Q: The target is a bacterial HTH arsR-type domain-containing protein: MSQTTVKLMQECAPVFNLLQDHRRLEILNILFDHPDLSVSELAASLELSRPAVSHHLKLMLDHQLVRVEQRGKERYYTVNLSPSLELLRRLVASLEKDIS

The starting binder is an antibody Fv: VH: QVQLVQSGAEVKKPGASVKVSCKASGYTFTDDGIEWVRQAPRQGLEWMGEIILYADLTRLNQKFKDRVTMTRDTSTSTVYMELSSLRSEDTAVYYCARQDGRIVGDYWGQGTLVTVSS VL: DIVMTQTPLSLSVTPGQPASISCRSSQSVEDSDGYTYLYWYLHKPGQPPQLLIYEASNRFSGVPDRFSGSGSGTDFTLKISRVEAEDVGVYYCMQALRIPFTFGGGTKVEIK

Computed backbone of the complex, before any changes:
Amino acid sequence: MSQTTVKLMQECAPVFNLLQDHRRLEILNILFDHPDLSVSELAASLELSRPAVSHHLKLMLDHQLVRVEQRGKERYYTVNLSPSLELLRRLVASLEKDIS
Amino acid sequence: QVQLVQSGAEVKKPGASVKVSCKASGYTFTDDGIEWVRQAPRQGLEWMGEIILYADLTRLNQKFKDRVTMTRDTSTSTVYMELSSLRSEDTAVYYCARQDGRIVGDYWGQGTLVTVSS
Amino acid sequence: DIVMTQTPLSLSVTPGQPASISCRSSQSVEDSDGYTYLYWYLHKPGQPPQLLIYEASNRFSGVPDRFSGSGSGTDFTLKISRVEAEDVGVYYCMQALRIPFTFGGGTKVEIK
């Protein structure tokens, strides 16, 4: 296995750890159906407390799975998977090269 | 200097309603919550529900769902908790508290004593 | 609803001595990734409650370091390393993982 593949695996690992959590998958599913939602709207949909939803959103924001925009006095979250998809594409390409 | 200022004490008869206000000042609101918590004499703390000032969302403790209404006035940064069909066991001090992200109760109102007596 | 059980119901402590308060939940207050939504409050007579500890072990801003929280899952502890006169009041744990938020029954701490 090349050092390029090892480095890409290390860069993808946080994304995999975040996405394996069923709460964060539920958040992504909701945001795919509703392009932008506040913490309170997500908490209502998940039957979860607002402190717990805020924690998940903070982790997802820090790893670029969502983005946030302030509109007036509220914050709205949207899906932001393009950075993670690009990392995954690069990992797949590097693995294919290593096994060829 | 964040402040939550509540309306004054009230005395009510059984079967009446009470509406307690909580005015927030000293910070810029986002989608922060206001939690309502009460304490009856010689009893513990009991969560009643939450309202978000700048969203049309409330979540209520099912115990009170039929008797509690929470409303807001965004122009005055004030939320209201109304408890109907009052009983003697509703005698309590009612508090509002801010929820800000992961922090629950960093600021509290001073409390509003509601006394229900015949 | 998640039931929170505190022990003991009261403590009478000599000033300068430690105190320890237990809180047990009827089900885990950890979310799917192990993050814990357990809070500790002090309620002094004539004042509103004040936050001491959030997320089981994080001291809130301005809270003296003689207060510490620990635990995970369903079992949590608040410790006061050296009880002072100003620490008198009723201590409550609370879970905020799920609504309704639920409090323990309280532990009264007083000086003997």

Where do they meet?

A: Mainly along the target's Ser49 to His56, with Arg23 and Arg24 near the light chain, and Ser40, Lys73 and Glu74 near the heavy chain. Binder residues carry H: for heavy or L: for light, target residues have no prefix, and numbering is sequential along each chain. All structures and outcomes here are computed, with no experimental confirmation. Each candidate is compared with the template, the best design so far.

Q: Should I expect H:Gly101Lys/L:Asp31Ala to leave binding intact, or change it?

A: Change it, for the worse, by prediction. Alanine cannot keep L:Asp31's salt bridge to Arg23 or its hydrogen bond to His56, and lysine brings positive charge near Arg50. Either could hurt, but the candidate's pose is uncertain.

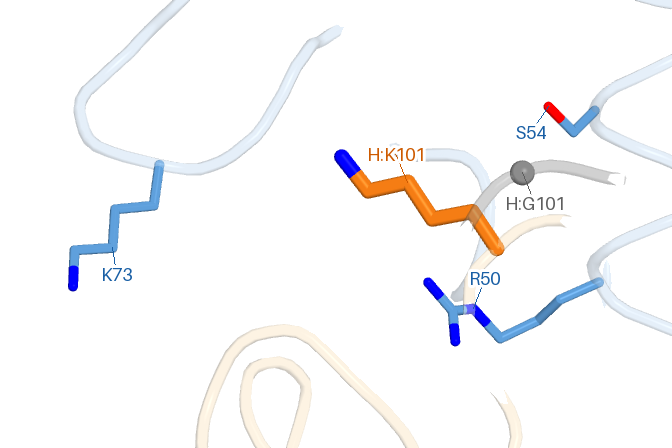
H:Gly101Lys near Arg50, Ser54 and Lys73, with the old residue gray, the new one orange and the target's residues blue. In every panel, a dashed line is a polar contact in that particular model; the discussion ignores those that don't recur across predictions.

Q: What's the binding verdict on H:Gly33Asn/L:Tyr37Gly?

A: Unfavorable: much weaker predicted binding, with no reliable pose. Glycine removes the ring that rests against Pro51, Ala52 and His55, while asparagine may crowd the space beside Arg50.

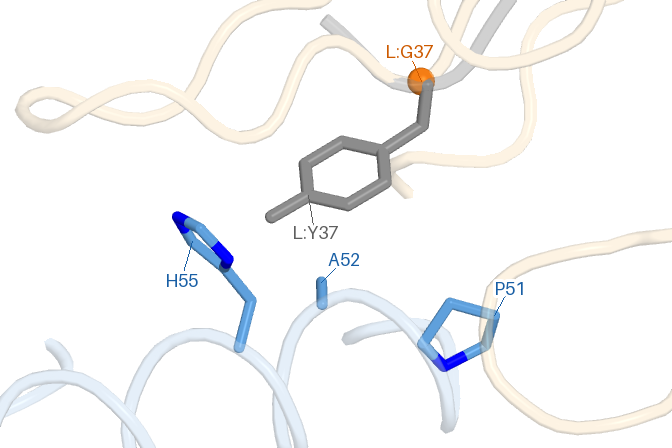
L:Tyr37Gly with the target's Pro51, Ala52 and His55.

Q: Would H:Asp32Asn/H:Ala55Val likely compromise the binder's hold?

A: Yes, likely severely. The pair removes a negative charge near Arg50 and adds a branched side chain where the H:Ala55 backbone hydrogen-bonds to Glu74. The new contacts are too uncertain to show which matters.

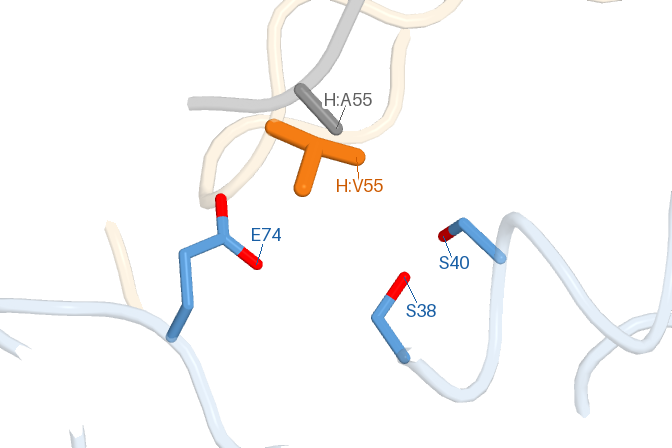
H:Ala55Val with the target's Ser38, Ser40 and Glu74.

Q: What is the expected outcome of H:Ile52His/L:Asp31Tyr relative to the template?

A: Binding is likely greatly impaired, and no clear pose emerges. H:Ile52 lies against Ser40 and Arg50, where a polar ring may fit poorly. Tyrosine also lacks the charge that pairs L:Asp31 with Arg23.

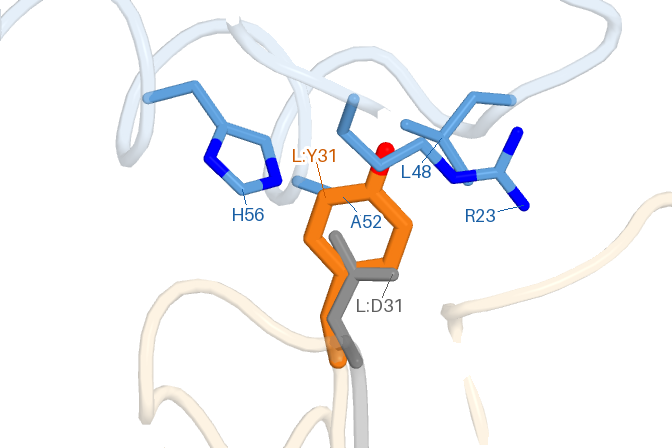
L:Asp31Tyr laid onto the template's pose, near Arg23, Leu48, Ala52 and His56.

Q: Is the interaction likely to be reinforced by H:Asp31Arg/H:Arg59Lys?

A: No, likely badly undermined. In the template, H:Asp31's backbone bonds to Arg50, and H:Arg59 bonds to Leu48's backbone. Without a dependable new pose, repulsion from Arg50 and lysine's shorter reach are only possible explanations.

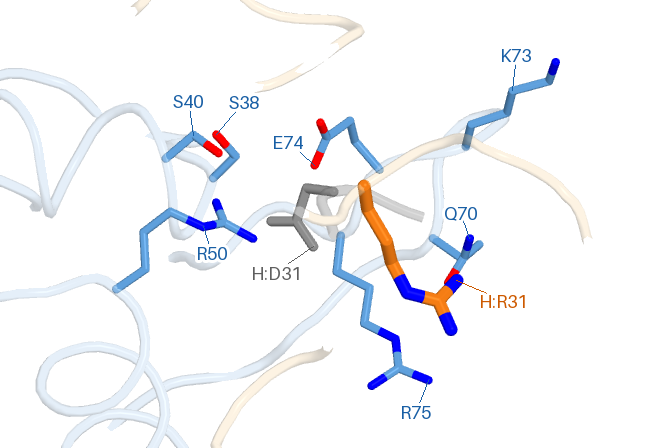
H:Asp31Arg with target residues including Arg50, Lys73, Glu74 and Arg75.

Q: Should I expect binding to change with H:Tyr54Asp/L:Phe101Trp?

A: Yes, it is predicted to get far worse, leaving the binder's placement unresolved. Aspartate removes the ring lying against Lys73, and tryptophan may be too large for phenylalanine's place against Ser49 and Pro51.

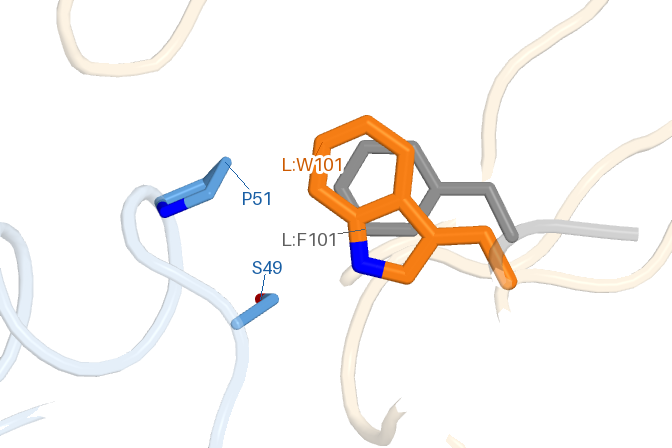
L:Phe101Trp with the target's Ser49 and Pro51.

Q: What's the verdict on H:Val104Leu/L:Asp33Asn?

A: Favorable: stronger predicted binding, so this becomes the template. L:Asp33's salt bridge to Arg24 and hydrogen bond to His55 give way to an asparagine that bonds to Ala52's backbone and nestles against His55 and His56. L:Tyr37 gains a hydrogen bond to His55, while H:Leu104 loses valine's steady contact with Pro51. A neutral amide, able to donate a hydrogen bond, may suit this spot better, though neither mutation is tested alone.

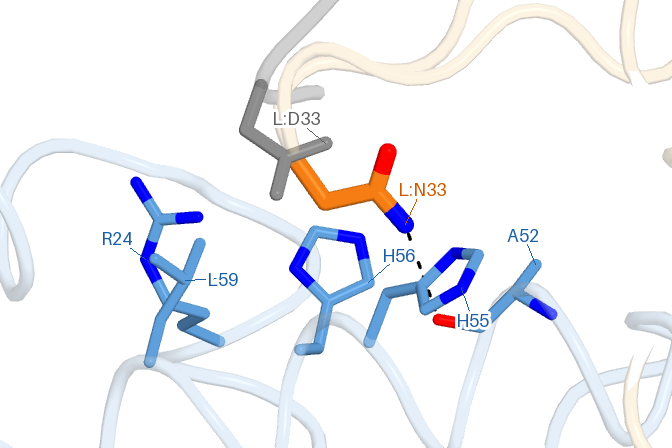
L:Asp33Asn near Arg24, Ala52, His55 and His56, with the old binder laid onto the new pose.

Q: Would L:Asn33Leu/L:Tyr37Phe likely loosen the hold?

A: Yes, it probably would. The new geometry is uncertain, but both replacements lack the polar groups that bond to Ala52 and His55, suggesting that bulk alone is insufficient here.

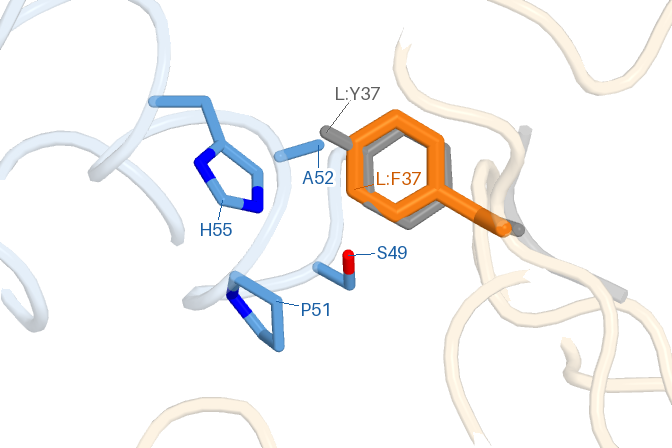
L:Tyr37Phe with the target's Ser49, Pro51, Ala52 and His55.

Q: How is H:Gly33Gln/L:Asn33Val expected to compare with the template?

A: Binding is likely impaired, with no trustworthy pose. Valine cannot reproduce asparagine's bond to Ala52, and glutamine may need more room than glycine leaves beside Arg50.

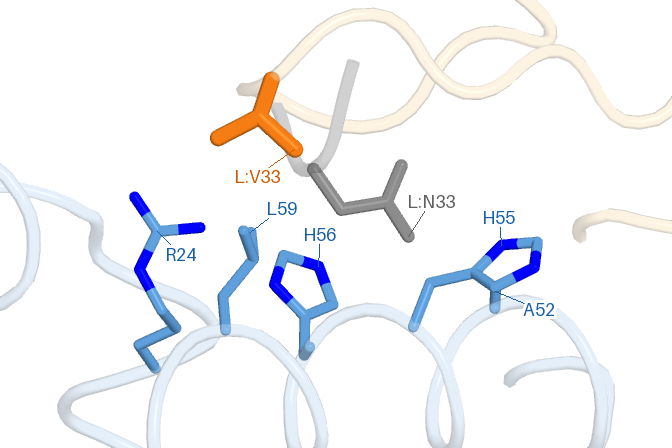
L:Asn33Val laid onto the template's pose, near Ala52, His55 and His56.

Q: Is H:Asp31Arg/H:Asp32Gln likely to reinforce the interaction?

A: No, it likely undermines it severely. In the template, H:Asp31 touches Lys73 and H:Asp32 grazes Arg50. The candidate has no settled pose, but trading two acids for a base and an amide plausibly clashes with this positive patch.

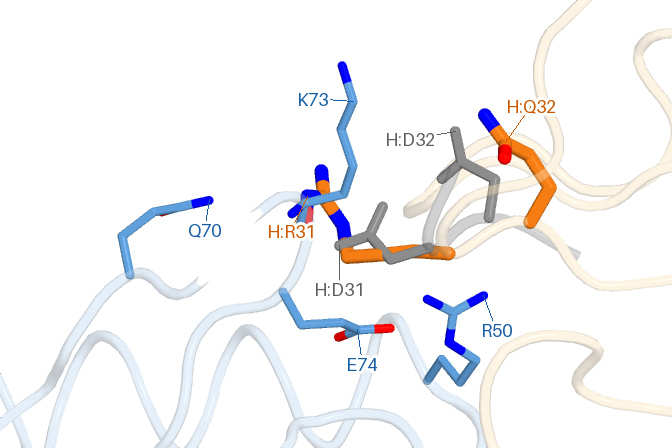
H:Asp31Arg/H:Asp32Gln with the target's Arg50, Gln70, Lys73 and Glu74.

Q: Should H:Gln99His/L:Tyr35Phe leave binding intact?

A: No, expect a change for the worse. Histidine leans on Pro51 in place of glutamine's hydrogen bond to Arg50. Phenylalanine keeps tyrosine's contact with His55, but H:Arg102 loses its own. These losses may explain the decline.

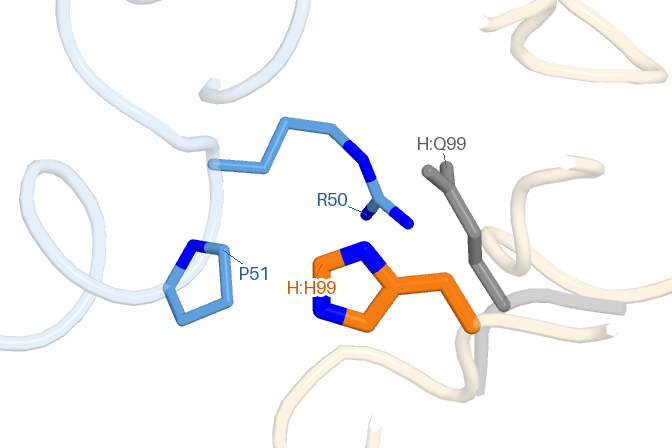
H:Gln99His with the target's Arg50 and Pro51.

Q: What's the binding verdict on H:Arg59Trp/L:Tyr35Glu?

A: Unfavorable: far weaker computed binding, without a credible pose. H:Arg59 in this template bonds to the backbones of Ala43 and Leu48, a bridge tryptophan is unlikely to match. Glutamate also puts a charge where tyrosine meets His55.

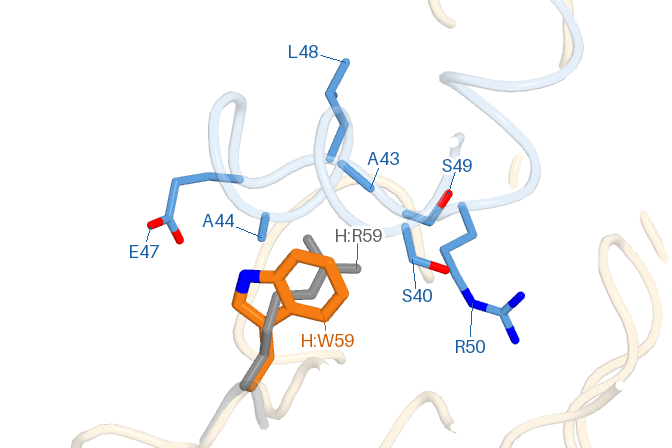
H:Arg59Trp laid onto the template's pose, near Ala43, Ala44 and Leu48.

Q: Would L:Arg98Thr/L:Phe101Leu likely compromise the hold?

A: Yes, likely so, even though it removes a positive charge close to Arg23. The old side chains rest on Leu48 and Ser49, whereas the smaller ones hardly reach the target. L:Asp31 and L:Asn33 also lose their polar bonds, so that packing may help position the neighboring loop.

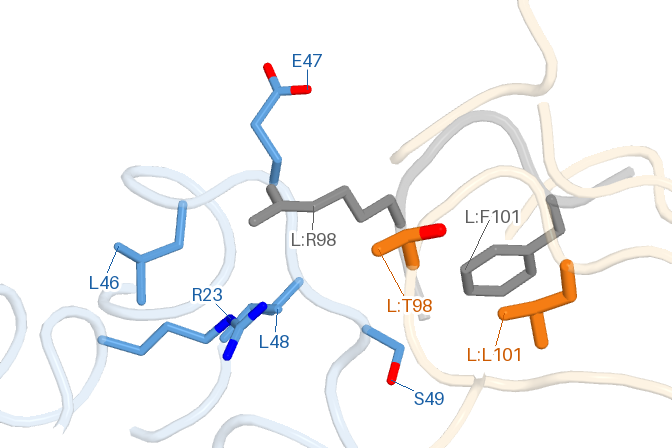
L:Arg98Thr/L:Phe101Leu with the target's Arg23, Glu47, Leu48 and Ser49.

Q: What outcome is expected for H:Thr28Glu/H:Arg59Tyr?

A: Binding likely falls far below the template's, and the new contacts are unclear. H:Thr28 only brushes Lys73, so losing arginine's bonds to Ala43 and Leu48 is the more plausible cause, although the pair cannot establish that.

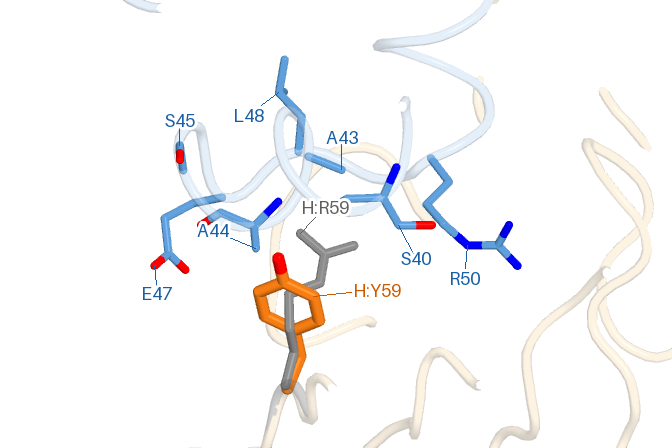
H:Arg59Tyr laid onto the template's pose, near Ala43, Ala44 and Leu48.

Q: Is the interaction likely to be reinforced by H:Gln99Gly/H:Gly101Glu?

A: Yes, likely reinforced, and both mutations join the template. Where glycine only grazes Pro51, H:Glu101 reaches Val39 and forms a salt bridge with Arg75. Glutamine's bond to Arg50 disappears, but H:Glu35 and H:Glu50 both gain salt bridges to that arginine. Removing the side chain may give them access.

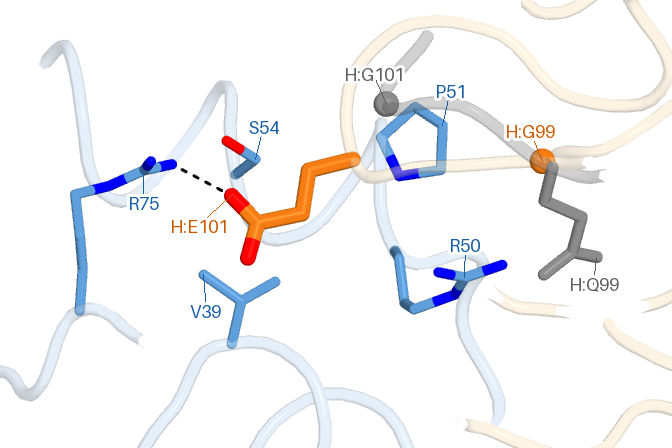
H:Gln99Gly/H:Gly101Glu with the target's Val39, Arg50, Pro51, Ser54 and Arg75.

Q: Should I expect H:Leu104His/L:Glu55Asp to change binding?

A: Yes, the prediction is much worse. Leucine touches Pro51 in the current template, and histidine does too, while the shorter acid loses a marginal contact with His55. H:Glu35 loses its salt bridge to Arg50, but H:Asp31 and H:Tyr54 gain polar bonds, so the contacts do not explain so large a drop.

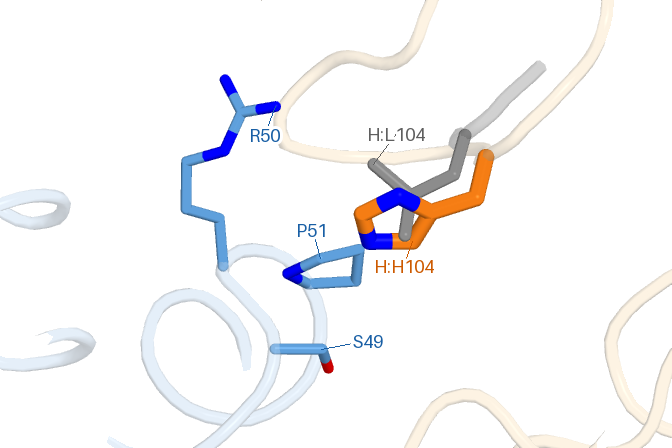
H:Leu104His with the target's Ser49, Arg50 and Pro51.

Q: What's the verdict on H:Gly99Gln/L:Asn33Asp?

A: Unfavorable: restoring these starting residues weakens predicted binding. Glutamine regains its bond to Arg50, but the salt bridges from H:Glu35 and H:Glu50 vanish, consistent with glutamine obstructing them. Aspartate stays against His55 and His56 but lacks the bond to Ala52.

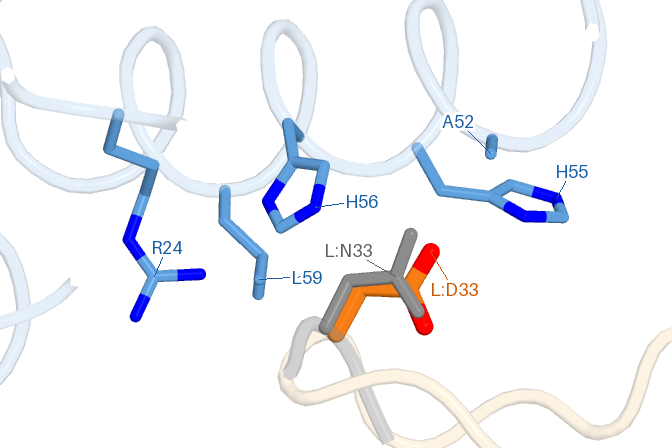
L:Asn33Asp with the target's Arg24, Ala52, His55 and His56.

Q: Would H:Leu57Pro/L:Tyr35Gln likely compromise the hold?

A: Unlikely; the hold probably tightens, and this becomes the template. Proline keeps leucine's contacts with Glu41 and Ala44 and adds Ser40, perhaps also stiffening the loop. Glutamine takes over tyrosine's contact with His55, although L:Tyr37 lets go of that histidine. H:Asp31 gains a backbone bond to Arg50 and a salt bridge to Arg75. The credit belongs to the pair.

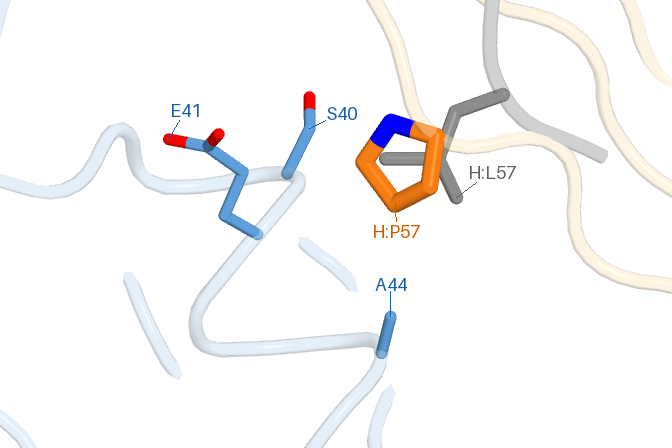
H:Leu57Pro with the target's Ser40, Glu41 and Ala44.

Q: Which design is best overall?

A: The one carrying H:Leu57Pro/H:Gln99Gly/H:Gly101Glu/H:Val104Leu/L:Asp33Asn/L:Tyr35Gln. It has a confidently modelled interface and is predicted to bind far better than the start: VH: QVQLVQSGAEVKKPGASVKVSCKASGYTFTDDGIEWVRQAPRQGLEWMGEIILYADPTRLNQKFKDRVTMTRDTSTSTVYMELSSLRSEDTAVYYCARGDERILGDYWGQGTLVTVSS VL: DIVMTQTPLSLSVTPGQPASISCRSSQSVEDSNGQTYLYWYLHKPGQPPQLLIYEASNRFSGVPDRFSGSGSGTDFTLKISRVEAEDVGVYYCMQALRIPFTFGGGTKVEIK

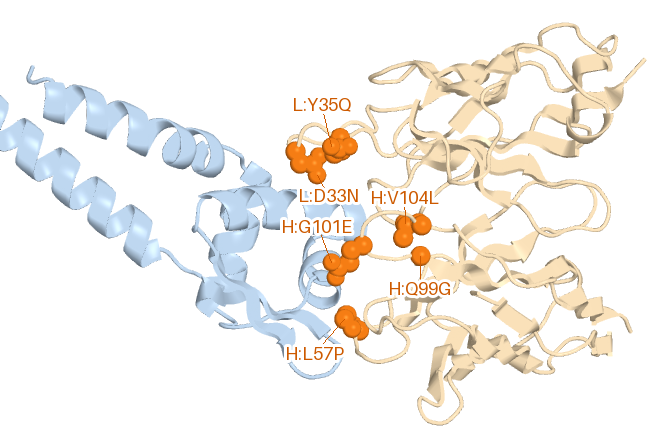
The whole final complex, with the target pale blue, the binder pale orange and side chains that differ from the start as orange spheres.

Q: What does this target want from a binder?

A: Since mutations come in pairs, individual preferences are inferences. The predictions favor acids facing Arg50 and Arg75, supplied by H:Asp31, H:Glu35, H:Glu50 and H:Glu101, with H:Gly33 and H:Gly99 leaving room. They also favor an acid, L:Asp31, facing Arg23, and hydrogen-bond donors to the target's backbone: H:Arg59 for Ala43 and Leu48, and L:Asn33 for Ala52.

Around these, they favor closely fitted packing from H:Ile52, H:Pro57 and H:Leu104, plus the rings of L:Tyr37 and L:Phe101 along Ser49 to Ala52. They disfavor added positive charge near Arg50, replacing H:Arg59, purely hydrophobic substitutes for L:Asn33, and resizing those two rings.